The target is nucleoside diphosphate kinase regulator, from Pseudomonadota.

Target sequence: MKHDNASADSRHGSSTQRPEDLVVSMNDYVRLRELVGDHALTEELERAIVVPADRIPKDVVTMNSRLIYADESTGTTREVELVYPDEADPVTGRVSVLAPVGCALLGLSAGQSIDWNLPGGKIHRLRVERVLFQPQPIGSDTTAARTL

Starting minibinder: SMSIPEKLLEELYEKYEDDPEMQNFLDEFYLLNGYLFDEDPPGFIDEEEFIELFDKSYKAYFQ

Predicted starting complex, target first:
């Protein structure tokens, strides 16, 4: 394995300029570590802060969150669910965490942005507009009611 | 070294270089699917699968 060239960073686009280190649950950390090999998320997972799922702030994008993001370069918005690769179907809004947009949005809070490099030297600014749903795994947080 | 999906995507960007709507579509197509175009990742797709994915994505985007 080798990867020290700078031009390779722009082929599949990626940015490691997150506002903060990723905060992930142990379950997602373990599953993500098994999926990523030579991927943009690898280094971010090495620095990730692993906490119990109920300690992740509610406006943070996690695995299986539903969210609205904006692509400021195209002026578009999309409602998506961030999923593991075997569940992905972007046409119906299920976006893989390994996809460029998926790995860019993982761990961002509502209102945060990240610049993402695309092929051809383009840079897109992606912003999480809202986190519509953040899953609460089996456990303790049954008192935080989400109303209709 | 480039996979068939990567070559096809590059060709599409060149073909439509003067078409801003297609450029926007191709950017979103890449942002949503680009991990499938590397030869090594889980879920890598071949040419026929790329064509099917492109057609499905195009119809959803431009409907």
């Amino acid at each position: 394995m080798k990867h020290d060239n700078a031009s390779a960073d722009s082929r599949h686009g990626s940015s490691t300029q997150r506002p903060e280190d990723l905060v992930v649950s142990m379950n997602d950390y373990v599953r993500l570590r098994e999926l990523v090999g030579d991927h943009a998320l690898t280094e971010e997972l090495e620095r990730a802060i692993v906490v119990p799922a109920d300690r992740i702030p509610k406006d943070v994008v996690t695995m299986n969150s539903r969210l609205i993001y904006a692509d400021e370069s195209t002026g578009t918005t999309r409602e998506v669910e961030l999923v593991y690769p075997d569940e992905a179907d972007p046409v119906t809004g299920r976006v893989s965490v390994l996809a460029p947009v998926g790995c860019a949005l993982l761990g961002l809070s509502a209102g945060q942005s990240i610049d993402w490099n695309l092929p051809g030297g383009k840079i897109h600014r992606l912003r999480v507009e809202r986190v519509l749903f953040q899953p609460q795994p089996i456990g303790s947080d049954t008192t935080a009611a989400r109303t209709l | 070294s480039m996979s068939i999906p990567e070559k096809l995507l590059e060709e599409l960007y060149e073909k439509y270089e003067d078409d801003p709507e297609m450029q926007n579509f191709l950017d979103e197509f890449y942002l949503l699917n680009g991990y499938l175009f590397d030869e090594d990742p889980p879920g890598f797709i071949d040419e026929e699968e790329f064509i099917e994915l492109f057609d499905k994505s195009y119809k959803a985007y431009f409907q």

All structures and binding effects here are computed, and would take experiments to confirm.

In round 1, how does E28W+K56E affect the binder's recognition of the target? On the binder's second helix, E28 forms a salt bridge with target R78, while K56, on the third, grazes target V91.

Prediction: Recognition suffers badly. The variant has no reliable modelled placement. Losing the charge pair with R78 is a plausible cause, though the two changes cannot be separated.

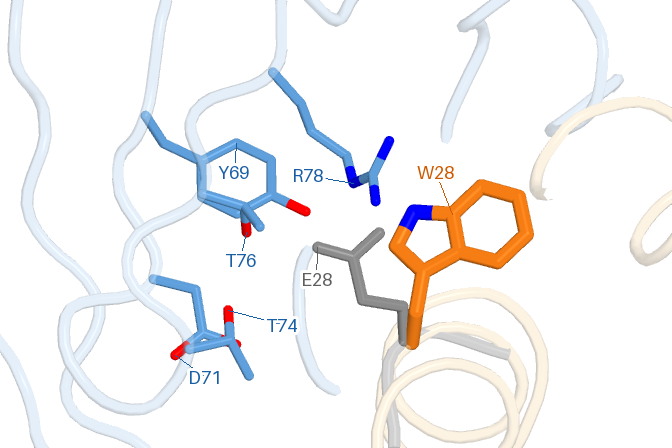
E28W near target D71, T74 and R78, with the old side chain gray, the new one orange and target residues blue. Only one of the repeated predictions is pictured each time, with dashes for its possible hydrogen bonds; only those that persist from model to model count as bonds in the text.

Is E6A+D27P+E28N+K56Q likely to make the binder stickier? Besides E28 and K56, this replaces E6, which has no steady contact, and helix 2's D27, which lies against target L118, salt-bridges K122 and hydrogen-bonds to H124.

Prediction: No, likely less sticky. The bound arrangement becomes uncertain. Two salt-bridging acids are gone and proline may distort the helix, so several causes are possible.

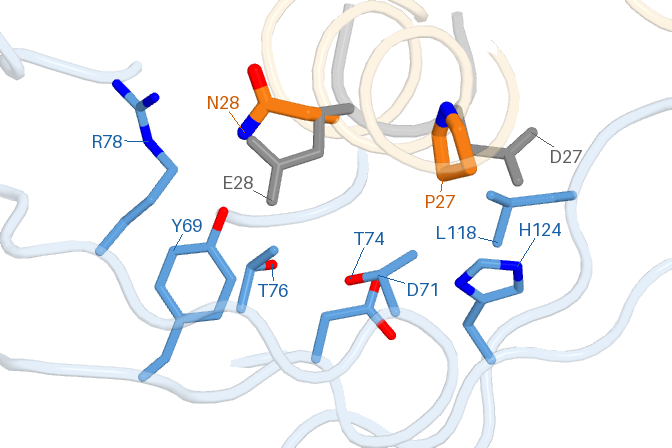
D27P and E28N with target R78, L118 and H124.

What happens to predicted affinity with L12A? This leucine sits in the binder's first helix and makes no lasting contact with the target.

Prediction: Affinity rises, and this variant becomes the running best. Alanine makes no lasting contact either, so the contacts do not explain the gain.

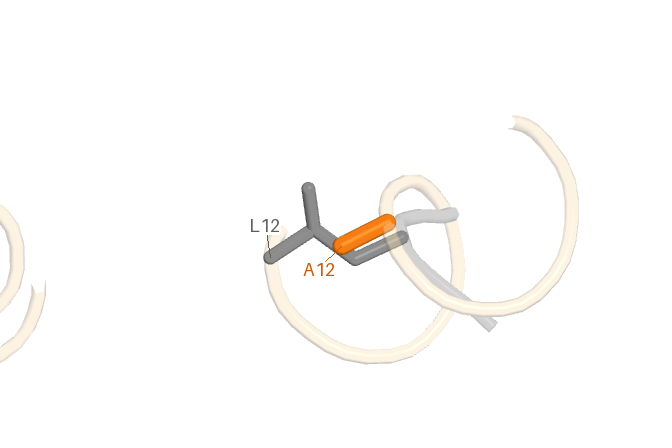
L12A, with no target residue near enough to draw.

Is P20E+L32S expected to be worse at binding than the running best? Both positions are in helix 2, where P20 has no regular partner and L32 rests on target P90 and V95.

Prediction: Yes, worse. Serine keeps P90 but loses V95, while binder L31 picks up target H124. A small polar side chain probably covers this hydrophobic patch poorly, although P20E may contribute.

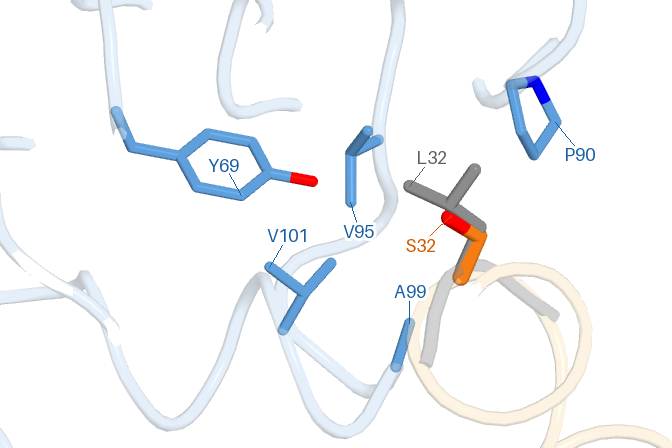
L32S beside target P90, V95 and V101.

In round 5, what does S57Q do to recognition? The serine, in helix 3, only brushes target V91.

Prediction: Recognition looks essentially the same, and the serine stays. The longer glutamine reaches target P90, but that contact seems to add little here.

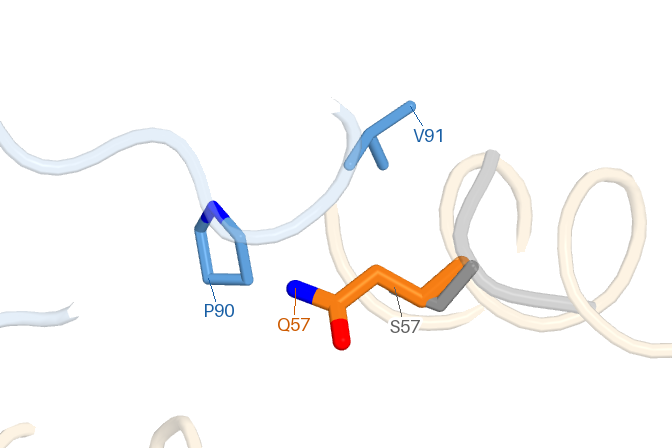
S57Q next to target P90 and V91.

Is L32F+Y35W expected to make the binder stickier? L32 meets target P90 and V95, and Y35, a helical turn along, lies against target S96, L98 and A99.

Prediction: Yes, likely stickier, and both changes join L12A in the running best. The old partners remain, while F32 adds target Y69 and V101 and W35 adds target P85. Larger rings probably cover this mostly nonpolar surface more fully, but neither change can claim the gain alone.

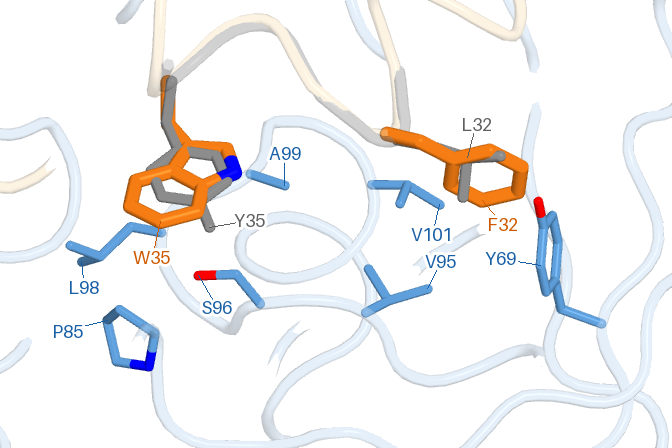
L32F and Y35W among target Y69, P85, V95, L98 and V101.

How does predicted affinity respond to W35T+A60F? W35 now spans target P85, S96, L98 and A99, and A60, in helix 3, just skims target V91.

Prediction: Affinity falls. Threonine keeps only L98, hydrogen-bonding to its backbone, and F60 settles against V91. These new interactions apparently cannot make up for a broad aromatic face.

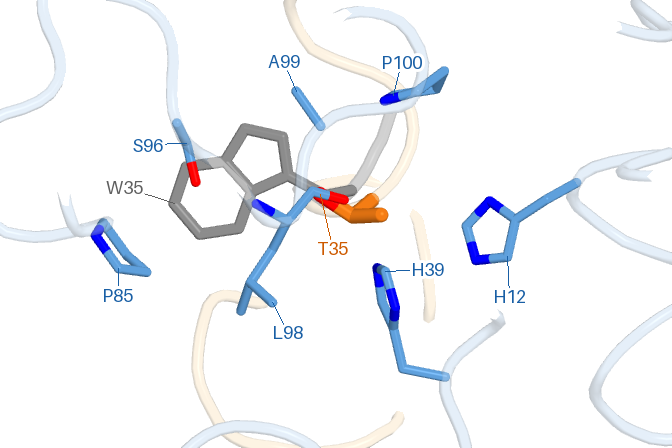
W35T with target P85, S96, L98 and A99.

Is D27F+L31Y predicted to bind less well than the running best? D27 engages target L118, K122 and H124. Its helix 2 neighbour L31 also touches L118 and shares a backbone-to-backbone hydrogen bond with target V101.

Prediction: Yes, far less well. No dependable complex emerges. Two bulky rings may crowd the area around L118 while removing the aspartate's polar bonds, though the blame cannot be divided.

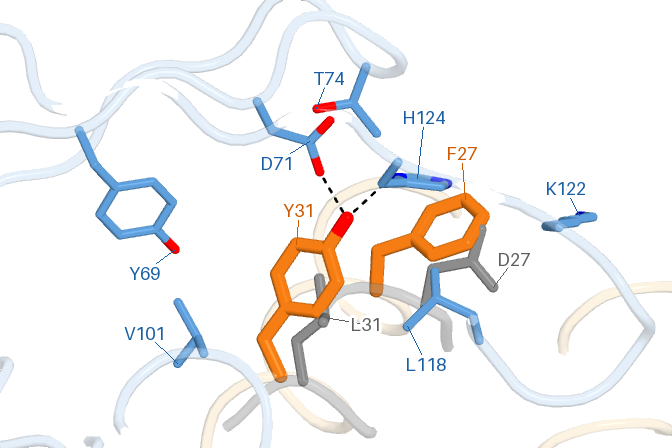
D27F and L31Y near target V101, L118, K122 and H124.

In round 9, how does D27K alone affect recognition? It replaces the aspartate that pairs with target K122 and hydrogen-bonds to H124.

Prediction: Recognition suffers severely, and the binder cannot be placed with confidence. This time position 27 is isolated. The likely trouble is that a positive charge beside target K122 turns attraction into repulsion.

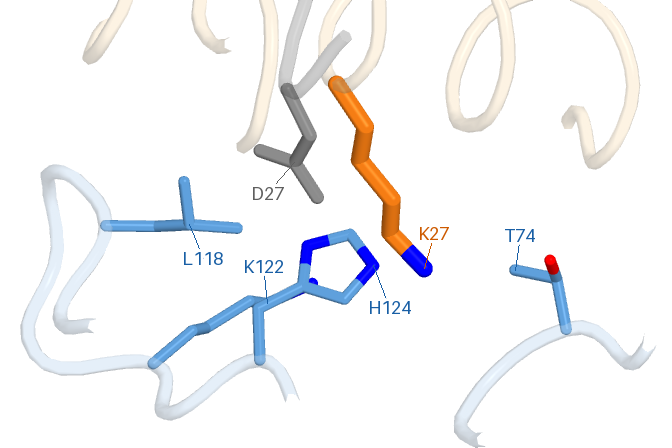
D27K beside target L118, K122 and H124.

Is S57I likely to give a stickier binder? This is again the helix 3 serine at the edge of target V91.

Prediction: No, likely unchanged, so the change is dropped. Isoleucine contacts target P90, and binder F32 gains target V80. With glutamine and isoleucine faring alike, the position seems tolerant of quite different chemistry.

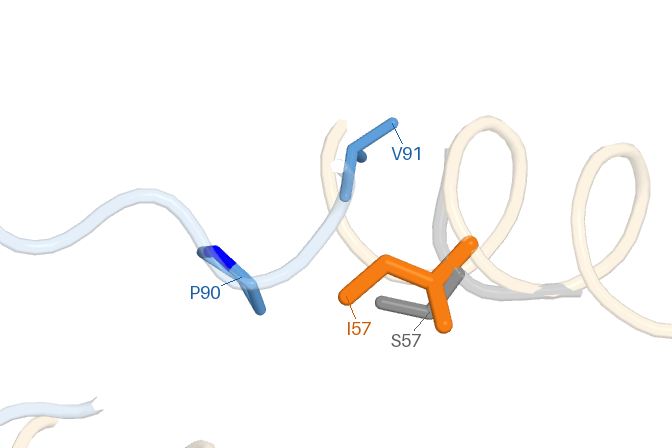
S57I next to target P90 and V91.

Where does predicted affinity go with Q23E+N33F+W35I+D38Q? In helix 2, Q23 hydrogen-bonds to target K122, N33 grazes target P90, and W35 covers the patch around target L98. The binder's loop residue D38 forms a salt bridge with target R11.

Prediction: Affinity falls steeply. There is no trustworthy bound structure to inspect. Giving up both an aromatic ring and a salt bridge could be responsible, but any of the four changes may matter.

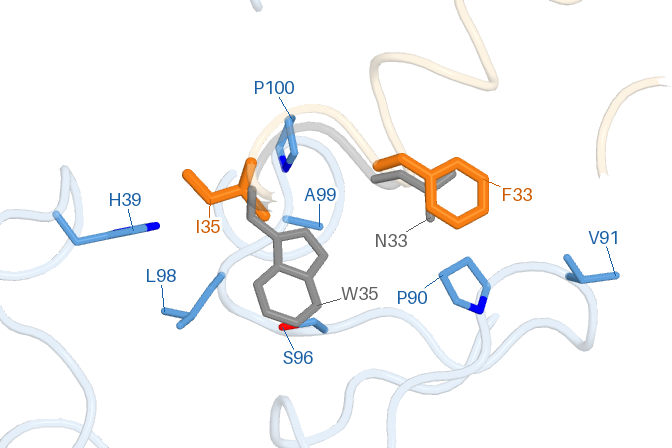
W35I and N33F with target P90, S96, L98 and A99.

Is W35P+D46S predicted to be a weaker binder than the running best? W35 contacts target P85, S96, L98 and A99, whereas D46 lies in a loop with no consistent partner.

Prediction: Yes, much weaker. Proline retains L98 and A99 but loses P85 and S96. Binder L31 gains target P100 and binder N33 gains target P90, without rescuing the design. Proline probably offers too little surface and may also strain helix 2, though D46S is not tested separately.

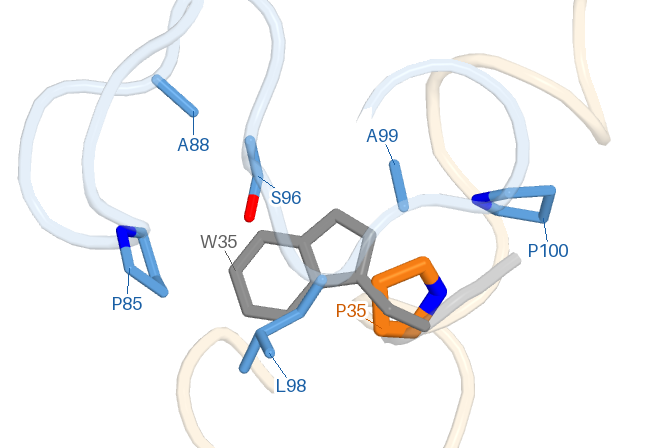
W35P near target P85, S96, L98 and A99.

In round 13, what is the effect of S3T+S57Q on recognition? S3, in a loop near the binder's N terminus, has no stable contact, and S57 lightly touches target V91.

Prediction: Recognition improves, and both changes are carried forward. Q57 again reaches target P90, while T3 finds no steady partner. S57Q alone makes little difference on the earlier design in round 5, so the contacts leave this gain unexplained.

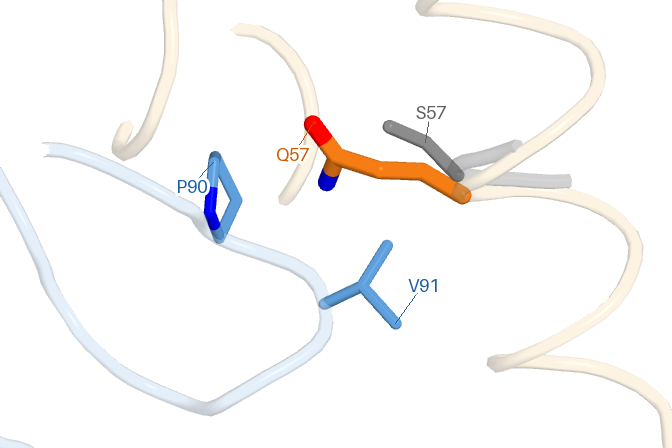
S57Q with target P90 and V91.

Is Y13W+Y30V expected to make the binder stickier? Y13, in helix 1, skims target P119 and K122, while Y30, in helix 2, sits against target P100, L118 and P119.

Prediction: No, likely far less sticky. W13 only brushes K122, and V30 scarcely reaches P100 and L118. Binder P42 also loses target L98, and binder D40 is no longer close to the like-charged target D38. Removing the ring at 30 from its nonpolar partners is the likeliest cause, though Y13W may share the blame.

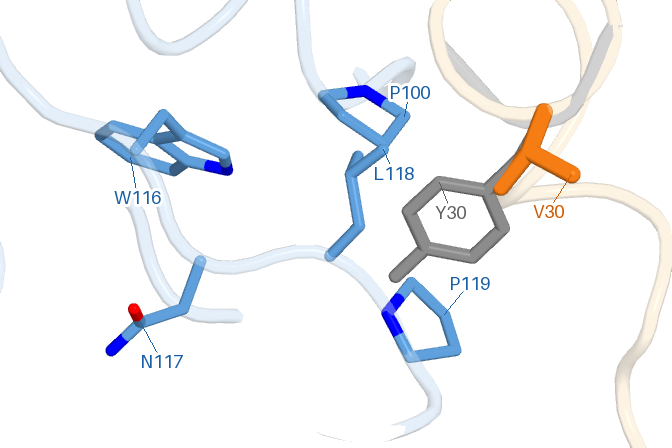
Y30V beside target P100, L118 and P119.

How does D27H+W35Y shift predicted affinity? D27 holds target L118, K122 and H124, and W35 stretches across target P85, S96, L98 and A99.

Prediction: Affinity holds steady, and the running best stands. Histidine still touches L118 and H124 but lacks the aspartate's polar bonds, tyrosine gives up P85, and binder Q23 loses its hydrogen bond to K122. Fresh packing may compensate, since binder L31 meets target L126 and binder F32 meets target Y69 and V80. The salt bridge at 27 therefore looks dispensable in this setting.

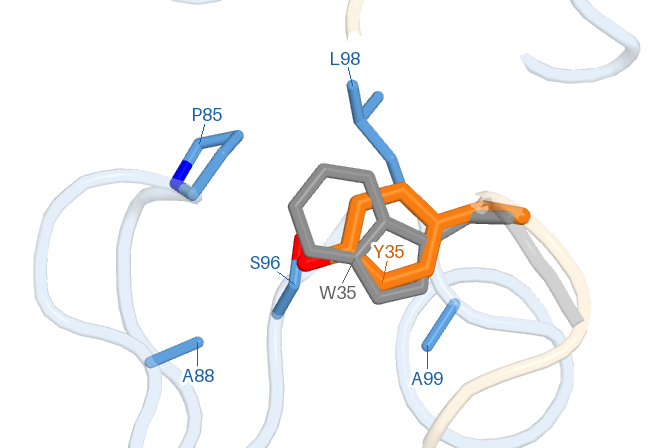
W35Y with target P85, S96, L98 and A99.

Is K15E+W35Y+P41S+D55E expected to be worse at binding than the running best? Only W35, on its patch around target L98, has steady contacts. K15 is in helix 1, P41 in a loop and D55 in helix 3.

Prediction: No, it's better, and all four changes are kept. Y35 holds target S96, L98 and A99 without P85, and the other three still have no regular partners. Binder P42 loses target L98, while binder D40 no longer sits near target D38. Less repulsion between those acids might help, but they also part in round 14, so the cause remains unclear.

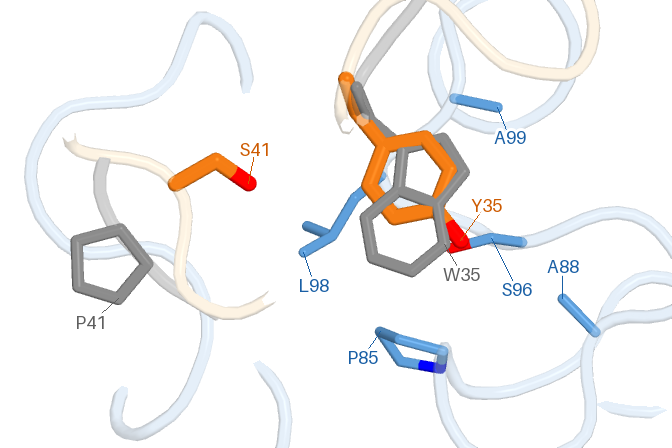
W35Y and P41S, shown with target P85, S96, L98 and A99.

The best design overall is S3T+L12A+K15E+L32F+P41S+D55E+S57Q, with position 35 back at its original tyrosine. It is predicted to bind far better than the starting design, through a confidently modelled interface.

Final minibinder: SMTIPEKLLEEAYEEYEDDPEMQNFLDEFYLFNGYLFDEDSPGFIDEEEFIELFEKQYKAYFQ

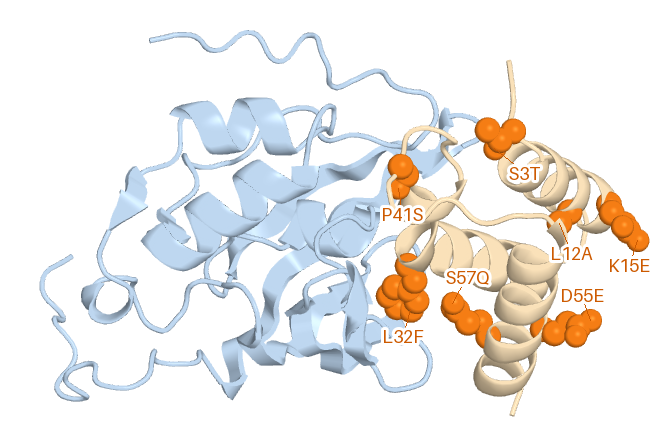
The whole final complex, with the target pale blue, the binder pale orange and side chains that differ from the start as orange spheres.

For this target, the predictions favor an interface carried by binder helix 2, with a nonpolar core. That means an aromatic ring at 30 against target P100, L118 and P119, leucine at 31 beside target L118 and V101, and a large hydrophobe such as phenylalanine at 32 over target P90, V95 and V101. Either tyrosine or tryptophan suits position 35, against target S96, L98 and A99.

Beside that core, they favor keeping complementary polar residues: binder Q23 and D27 toward target K122, and binder E28 toward target R78. Histidine at 27 is tolerated in one combination, and position 57 accepts serine, glutamine or isoleucine. The clearest thing to avoid is lysine at 27. Combined changes also argue against proline at 27 or 35, replacing E28, bulky rings at both 27 and 31, and small or nonaromatic replacements for the rings at 30 and 35, as well as serine at 32. Positions without target contacts deserve attention too, as the predicted gain from L12A shows.